The target is a nuclear transport factor 2 family protein from Pseudomonadota: MRGAAMTRSSGTVARSLAAELWRLFDAGRFRDALPLLSEDFEAHWPNTRERIRSREDFIALNENYPGAWRCTVRRIEEYTEGVVTVTEIGDGKTGFFAVSFFTVRAGRIAAAEEYFGENGPPPFDRSAWAERY

The starting design is a 94-residue minibinder: GKITIKAVLDLQPDEYRLFLEVDFENIFATFLGRTKGEPDKEFEEKLIKEIIEYLSEKEELSKEDIKEIKKQVKEAVKEFKKEVKEFKKELKKQ

Folding the sequences together gives this model.
């Protein structure tokens, strides 16, 4: 047994990693989240067909995103390879939701696949079947 | 309101991590303390400061809330310190 392989954890780390990431982003402390991401981290954004090839680029992109945004985690769900978060991101006037699939490996976030949906009015009058909230 | 702080420990050979999962009112947040050695008073005080600052921005904290945060963080750090000491002993045996 190699000593470098020995680890000990009192629970699943994935939920904690994702929650801490969003707390740091909410506080504007983007660079503090770097150690939560693995050295081979990358992210995919299917809505725009974009790949972010490093944790440094991921952090820099979020830090340089135009506007003053606050992040509120609405839902966190664990699954075998990681965690899914639903986070509402807004500036008090406009907003969107991010559904983020984080892969967790060796105690760090190794990948993110994120889907974004902008807040806004319904695309047509469908109040016969749905209530606004 | 009632504050609940749950500790999740993650001990690696090169770094020890304590996650504090805080639940207060409608706020859920996690805070991370990292150390390569045994956690000390500064480690504990930093976690307490971060929790209080974050929660104060979102809710009004009473003196009782602050006292409870300090109590629960102290208890979590004490257990973390114990586990770090035991983990370091196990590493030396290898």
């Amino acid at each position: 047994m190699r000593g470098a392989a020995m680890t000990r954890s009192s629970g699943t780390v994935a939920r904690s990693l994702a929650a801490e990431l969003w707390r740091l982003f909410d506080a504007g402390r983007f660079r503090d989240a770097l150690p939560l991401l693995s050295e081979d981290f990358e992210a995919h954004w299917p809505n725009t067909r974009e790949r972010i090839r490093s944790r440094e680029d991921f952090i820099a992109l979020n830090e340089n995103y135009p506007g003053a945004w606050r992040c509120t985690v609405r839902r966190i769900e664990e699954y075998t390879e990681g965690v899914v978060t639903v986070t509402e991101i807004g500036d008090g006037k406009t907003g969107f939701f991010a559904v983020s699939f984080f892969t967790v490996r060796a105690g760090r976030i190794a990948a993110a696949e994120e889907y974004f949906g902008e807040n806004g009015p319904p695309p047509f009058d469908r109040s016969a079947w749905a209530e606004r909230y | 309101g009632k504050i609940t702080i749950k500790a999740v420990l993650d001990l690696q050979p090169d770094e020890y991590r304590l996650f504090l999962e805080v639940d207060f009112e409608n706020i859920f947040a996690t805070f991370l303390g990292r150390t390569k050695g045994e956690p000390d008073k500064e480690f504990e005080e930093k976690l307490i400061k971060e929790i209080i600052e974050y929660l104060s921005e979102k809710e009004e904290l009473s003196k009782e809330d602050i006292k409870e945060i300090k109590k629960q963080v102290k208890e979590a750090v004490k257990e973390f310190k114990k586990e770090v000491k035991e983990f370091k002993k196990e590493l030396k045996k290898q």

The site centres on a helical stretch of the target that includes Ser16, Glu20, Arg23 and Asp26, and extends to the Met6–Thr12 loop, Arg29, Arg70 and Gly107. The binder faces it with three strands and two helices.

All structures and binding effects here are computed, not measured. Each mutant carries one binder substitution and is compared with the reference, the best design so far, initially the starting design.

## Histidine at 31

What does F31H do in strand 3?

The predicted effect is strongly negative. The binder's Phe31 lies against the target's Arg23, whereas the mutant finds no reliable binding position. Histidine's smaller, more polar ring may be a poorer partner for arginine.

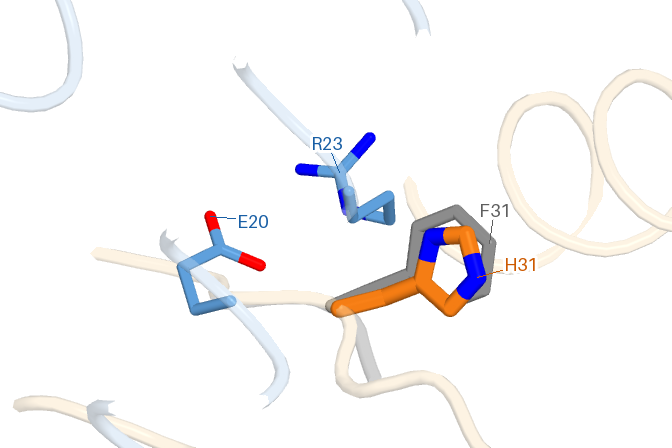
F31H beside the target's Glu20 and Arg23, with the old side chain gray, the new one orange and target residues blue. Throughout, dashed lines are the polar contacts of just the one model drawn; the text goes by what most predictions agree on, which may be fewer bonds.

## Valine at 30

How does T30V fare in the same strand?

It comes out ahead in the prediction and becomes the reference. Like threonine, valine touches the target's Ser16, Ala19 and Glu20, and its backbone hydrogen-bonds to Arg23. Replacing a hydroxyl with a methyl plausibly suits this packing role. The binder also shifts: its Phe28 reaches the target's Arg15, while its Leu9 loses hydrogen bonding to the target's Ser10.

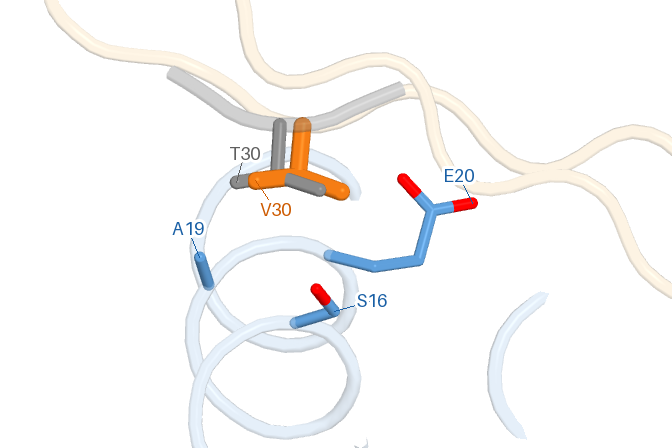
T30V with the target's Ser16, Ala19 and Glu20.

## Methionine at 58

What happens with K58M in helix 1?

Predicted binding is weaker. Lysine forms a salt bridge with the target's Asp26, though it sits near the like-charged Arg70. Neutral methionine only grazes Arg70, and the binder's Glu57 loses its bridge to that arginine. The lost attraction apparently outweighs any relief from repulsion.

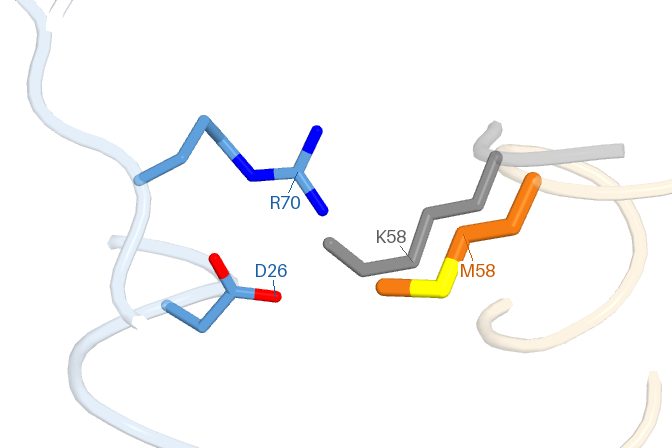
K58M with the target's Asp26 and Arg70.

## Isoleucine at 21

How does E21I compare in strand 2?

It falls far behind in the prediction. Glutamate pairs with the target's Arg15 and hydrogen-bonds to Ser16. Isoleucine's side chain can do neither, which may explain why the model cannot place this mutant with confidence.

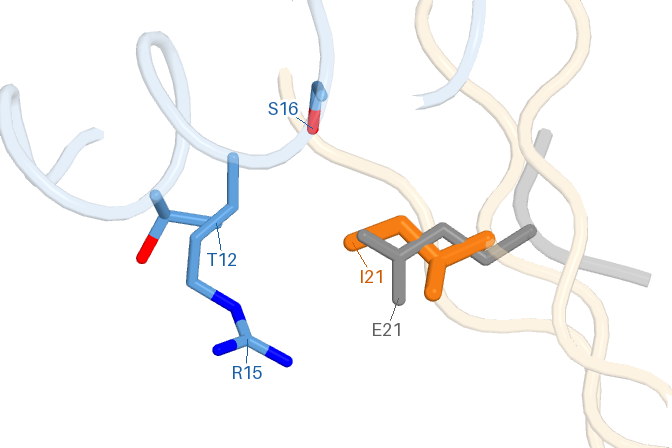
E21I with the target's Thr12, Arg15 and Ser16.

## Leucine at 31

What is the effect of F31L?

Predicted binding is much weaker. Phenylalanine's contact with the target's Arg23 gives way to an uncertain binding arrangement. Leucine is hydrophobic but has no flat aromatic face, suggesting that hydrophobicity alone is insufficient here.

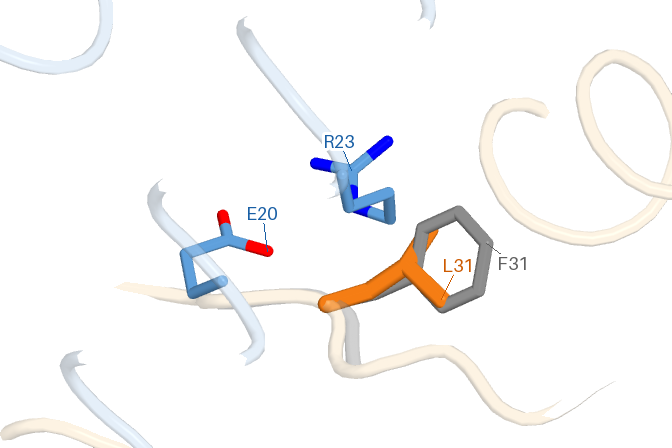
F31L with the target's Glu20 and Arg23.

## Tyrosine at 50

What does E50Y do in helix 1?

Its predicted effect is strongly negative. Glutamate forms salt bridges with the target's Arg23 and Arg29, while tyrosine merely brushes Arg29. These arginines seem to call for a negative charge.

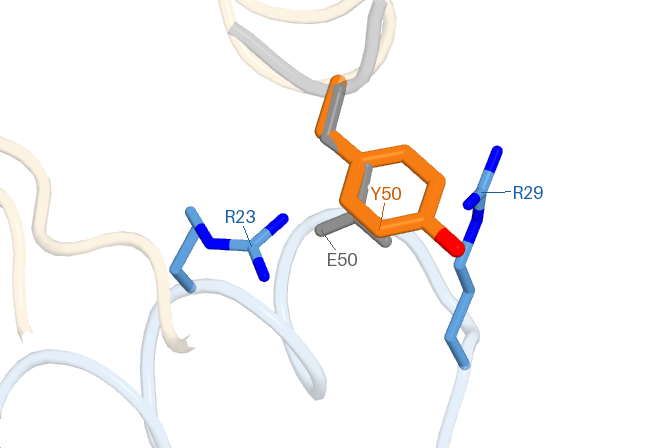
E50Y with the target's Arg23 and Arg29.

## Leucine at 12

How does Q12L fare in strand 1?

The mutant comes out far behind in the prediction. The binder's Gln12 has no consistent target partner in the reference, yet with leucine the complex cannot be modelled reliably. The contacts do not explain this.

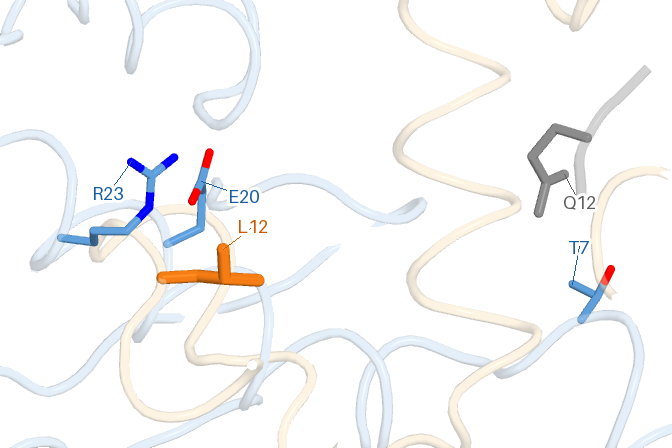
Q12L, laid onto the earlier design's pose, with the target's Thr7, Glu20 and Arg23.

## Isoleucine at 31

What happens with F31I?

Predicted binding is again much weaker. Isoleucine keeps phenylalanine's contact with the target's Arg23, and the binder's Leu32 even gains a backbone hydrogen bond to the target's Glu20. Simply touching Arg23 appears to be no substitute for laying a ring against it.

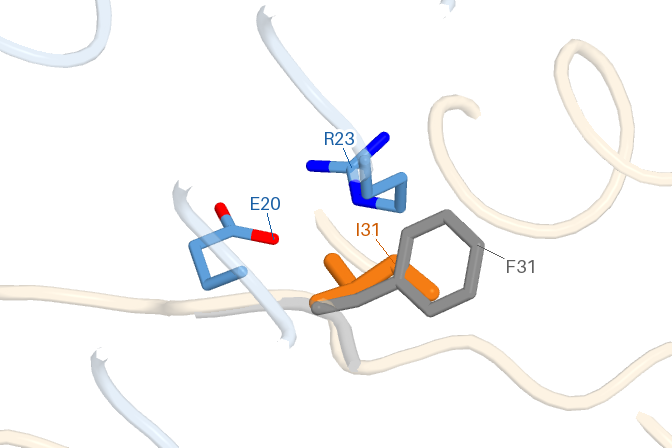
F31I with the target's Glu20 and Arg23.

## Phenylalanine at 32

How does L32F compare in strand 3?

The predicted effect is negative. Leucine rests on the target's Glu20, and phenylalanine reaches Leu36 as well. The binder shifts, regaining hydrogen bonds to the target's Ser9 and Ser10 but losing the one from its own Tyr54 to the target's Asp26. Extra bulk may disturb the wider fit.

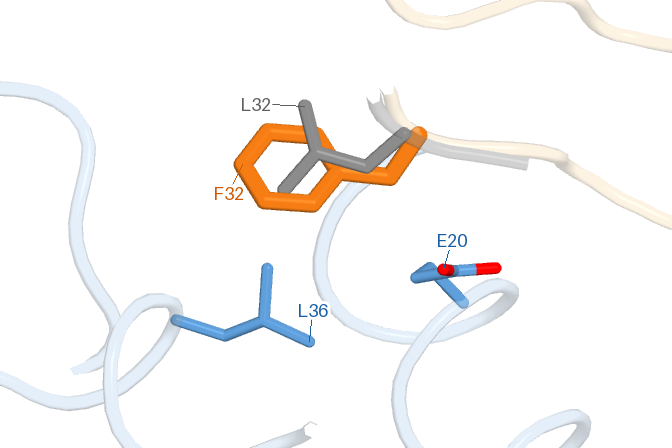
L32F with the target's Glu20 and Leu36.

## Lysine at 17

What does R17K do in strand 2?

It comes out behind in the prediction. Lysine preserves arginine's hydrogen bond to the backbone of the target's Gly107 but puts its charge near Arg108. The binder also moves, losing its Phe28 contact with the target's Arg15 and its Glu57 bridge to the target's Arg70. Keeping the charge does not seem to be enough.

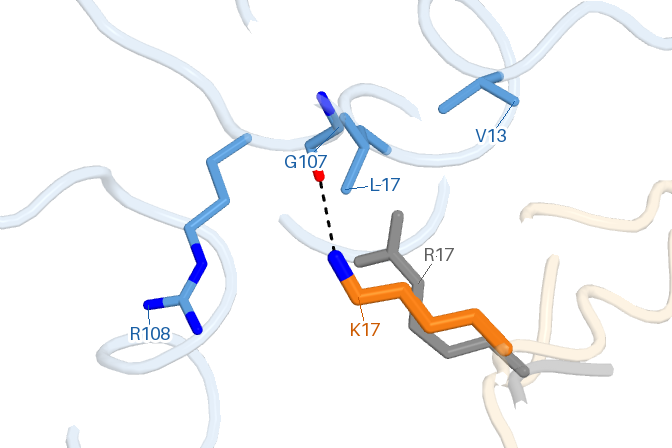
R17K with the target's Val13, Leu17, Gly107 and Arg108.

## Threonine at 17

And what about R17T?

Predicted binding is weaker here too. Threonine, probably too short to reach the target's Gly107, has no lasting target contact. The binder's Arg34 bonds to Gly107 instead, but the same Phe28 and Glu57 contacts disappear, so Arg17 may help position the binder.

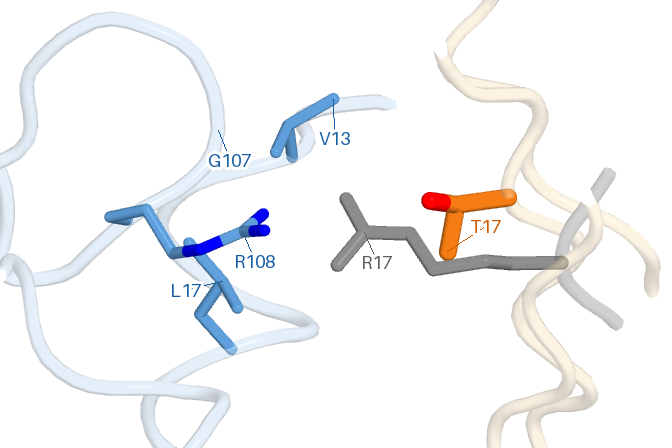
R17T with the target's Val13, Leu17, Gly107 and Arg108.

## Histidine at 54

How does Y54H fare in helix 1?

The predicted effect is strongly negative. Tyrosine lies across the target's Arg23, Asp26 and Ala27 and hydrogen-bonds to Asp26. Histidine retains only the Arg23 contact, probably for lack of reach, and the binder's Glu57 again loses its salt bridge.

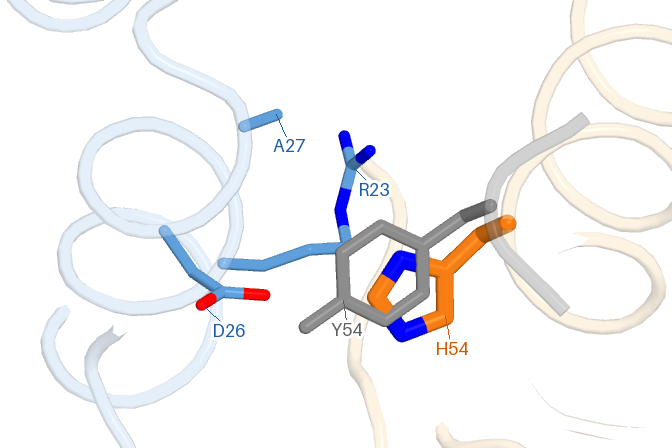
Y54H with the target's Arg23, Asp26 and Ala27.

## Serine at 31

What is the effect of F31S?

This mutant ends up far behind in the prediction. Where phenylalanine rests on the target's Arg23, little serine scarcely meets it or Glu20. The binder's Ala29, Val30 and Tyr54 also lose contacts, suggesting that the ring supports the surrounding interface.

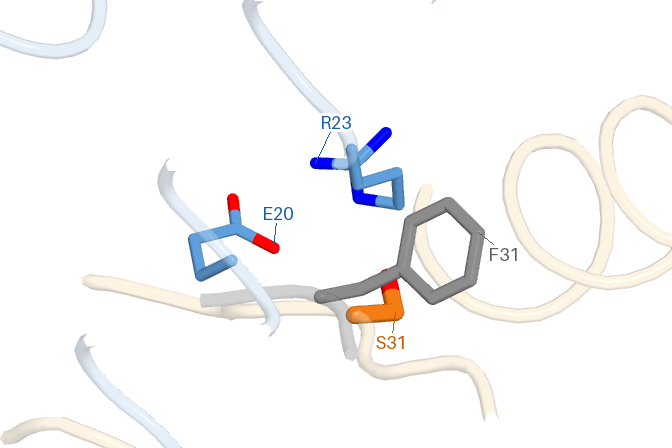
F31S with the target's Glu20 and Arg23.

## Tyrosine at 31

What happens with F31Y?

Predicted binding is stronger, and this mutant becomes the reference, keeping T30V. Tyrosine preserves the six-membered aromatic ring against the target's Arg23, a feature that histidine, leucine, isoleucine and serine lack. The contacts do not reveal why its hydroxyl helps: none is gained, and the binder's Phe28 leaves the target's Arg15.

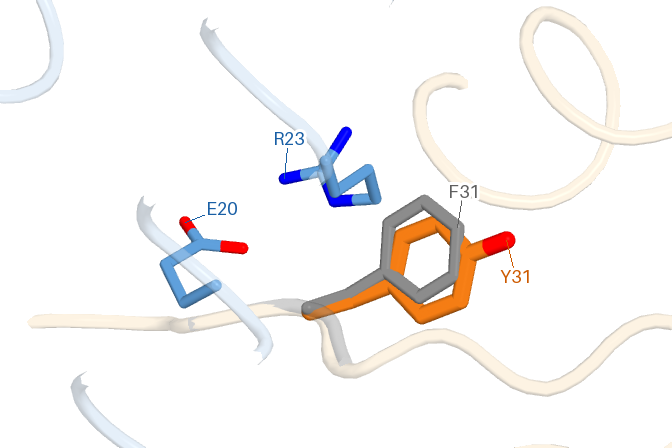
F31Y with the target's Glu20 and Arg23.

## Glycine at 32

How does L32G compare?

The predicted effect is positive, so L32G joins T30V/F31Y in the reference. Leucine's packing against the target's Glu20 is replaced by a backbone hydrogen bond to that residue. The binder shifts, and its Leu9 recovers backbone pairing with the target's Ser10. Having no side chain may let strand 3 sit more comfortably.

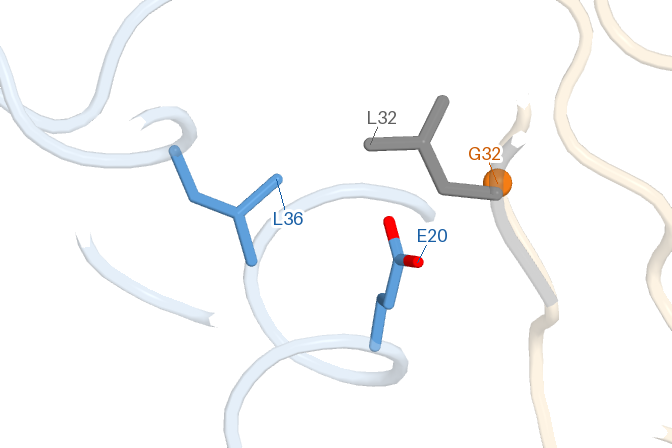
L32G with the target's Glu20 and Leu36.

## Asparagine at 32

What does G32N do?

Predicted binding is much weaker. Asparagine keeps glycine's backbone bond to the target's Glu20 and adds packing there, while the binder's distant Gln94 loses touch with the target's Met6. The contacts hardly account for so large a change, though glycine's compactness or flexibility may matter.

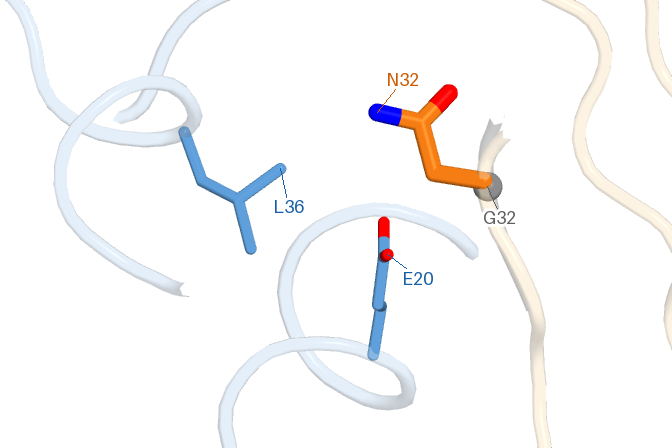
G32N with the target's Glu20 and Leu36.

## Aspartate at 21

How does E21D fare?

It lands far behind in the prediction. Glutamate hydrogen-bonds to the target's Ser16, whereas the aspartate mutant has no dependable placement. The charge is unchanged but the chain is a carbon shorter, so reach probably matters alongside polarity.

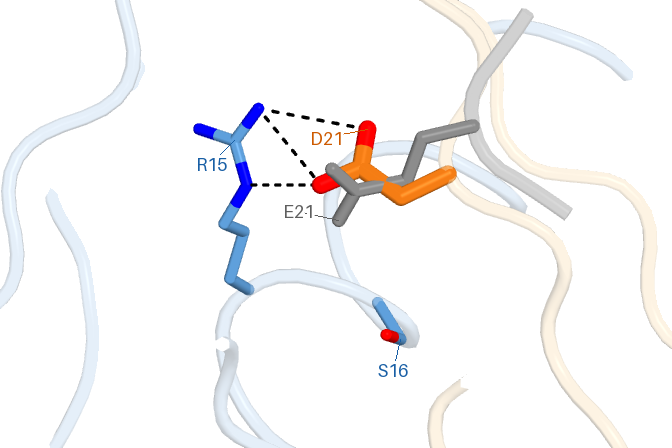
E21D with the target's Arg15 and Ser16.

## Tryptophan at 54

What happens with Y54W?

The predicted effect is strongly negative. Tryptophan still touches the target's Arg23 and hydrogen-bonds to Asp26, but lacks tyrosine's packing on Asp26 and Ala27. The binder shifts, and strand 1 trades its pairing with the target's Ser10 for pairing with Ala5. The larger ring may fit poorly.

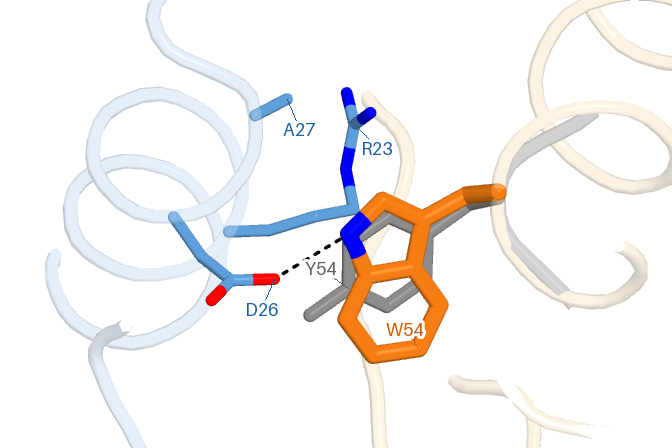
Y54W with the target's Arg23, Asp26 and Ala27.

## Asparagine at 54

How does Y54N compare?

Predicted binding is far weaker. Asparagine touches the target's Arg23 but loses tyrosine's contacts with Asp26 and Ala27. Together with histidine and tryptophan, it suggests that this spot needs tyrosine's particular length and shape.

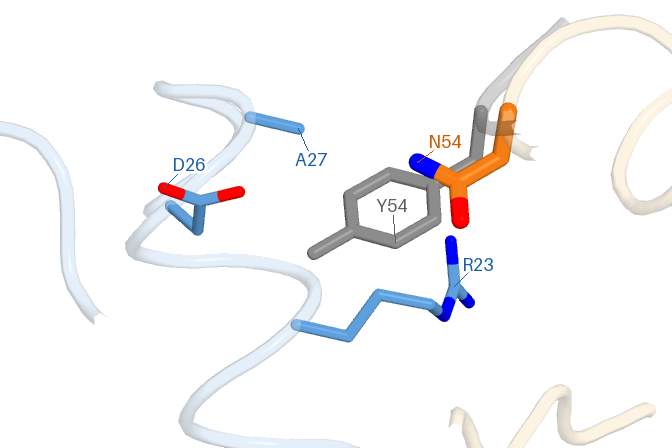
Y54N with the target's Arg23, Asp26 and Ala27.

## The resulting design

The best design is T30V/F31Y/L32G, which comes out far ahead of the start in the prediction and has a confidently modelled interface: GKITIKAVLDLQPDEYRLFLEVDFENIFAVYGGRTKGEPDKEFEEKLIKEIIEYLSEKEELSKEDIKEIKKQVKEAVKEFKKEVKEFKKELKKQ

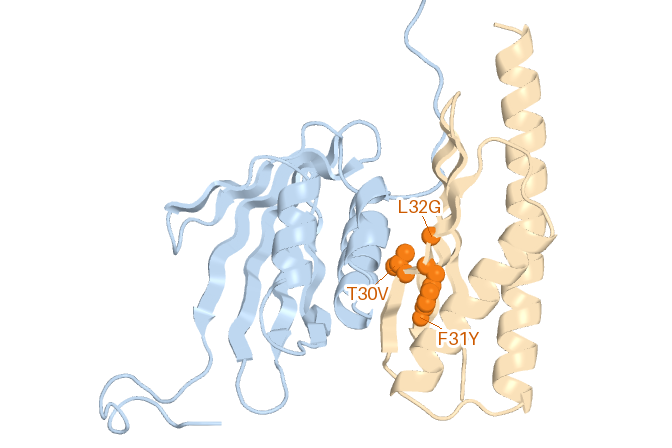
The whole final complex, with the target pale blue, the binder pale orange and the side chains that differ from the start as orange spheres.

## What the target wants from a binder

The predictions favor surrounding the target's Arg23 with aromatic rings and negative charge: tyrosine at binder position 31, with phenylalanine next best, tyrosine at 54, which also bonds to the target's Asp26, and glutamate at 50. Along strand 3 they favor small, nonpolar valine at 30 and glycine at 32, against the target's helix near Glu20.

Around this centre, they favor long charged side chains: the binder's Glu21 for the target's Ser16, Arg17 for the Gly107 backbone and Lys58 for Asp26. Gln12 is better kept than changed to leucine, for unclear reasons. The binder's Leu9 and Leu11 pair with the target's loop through their backbones, and its Phe87 packs there, but these positions are untested.

The changes to avoid, according to the predictions, are losing the six-membered ring at 31, resizing the ring at 54, adding bulk at 32, shortening 17 or 21, and removing the charge at 21, 50 or 58.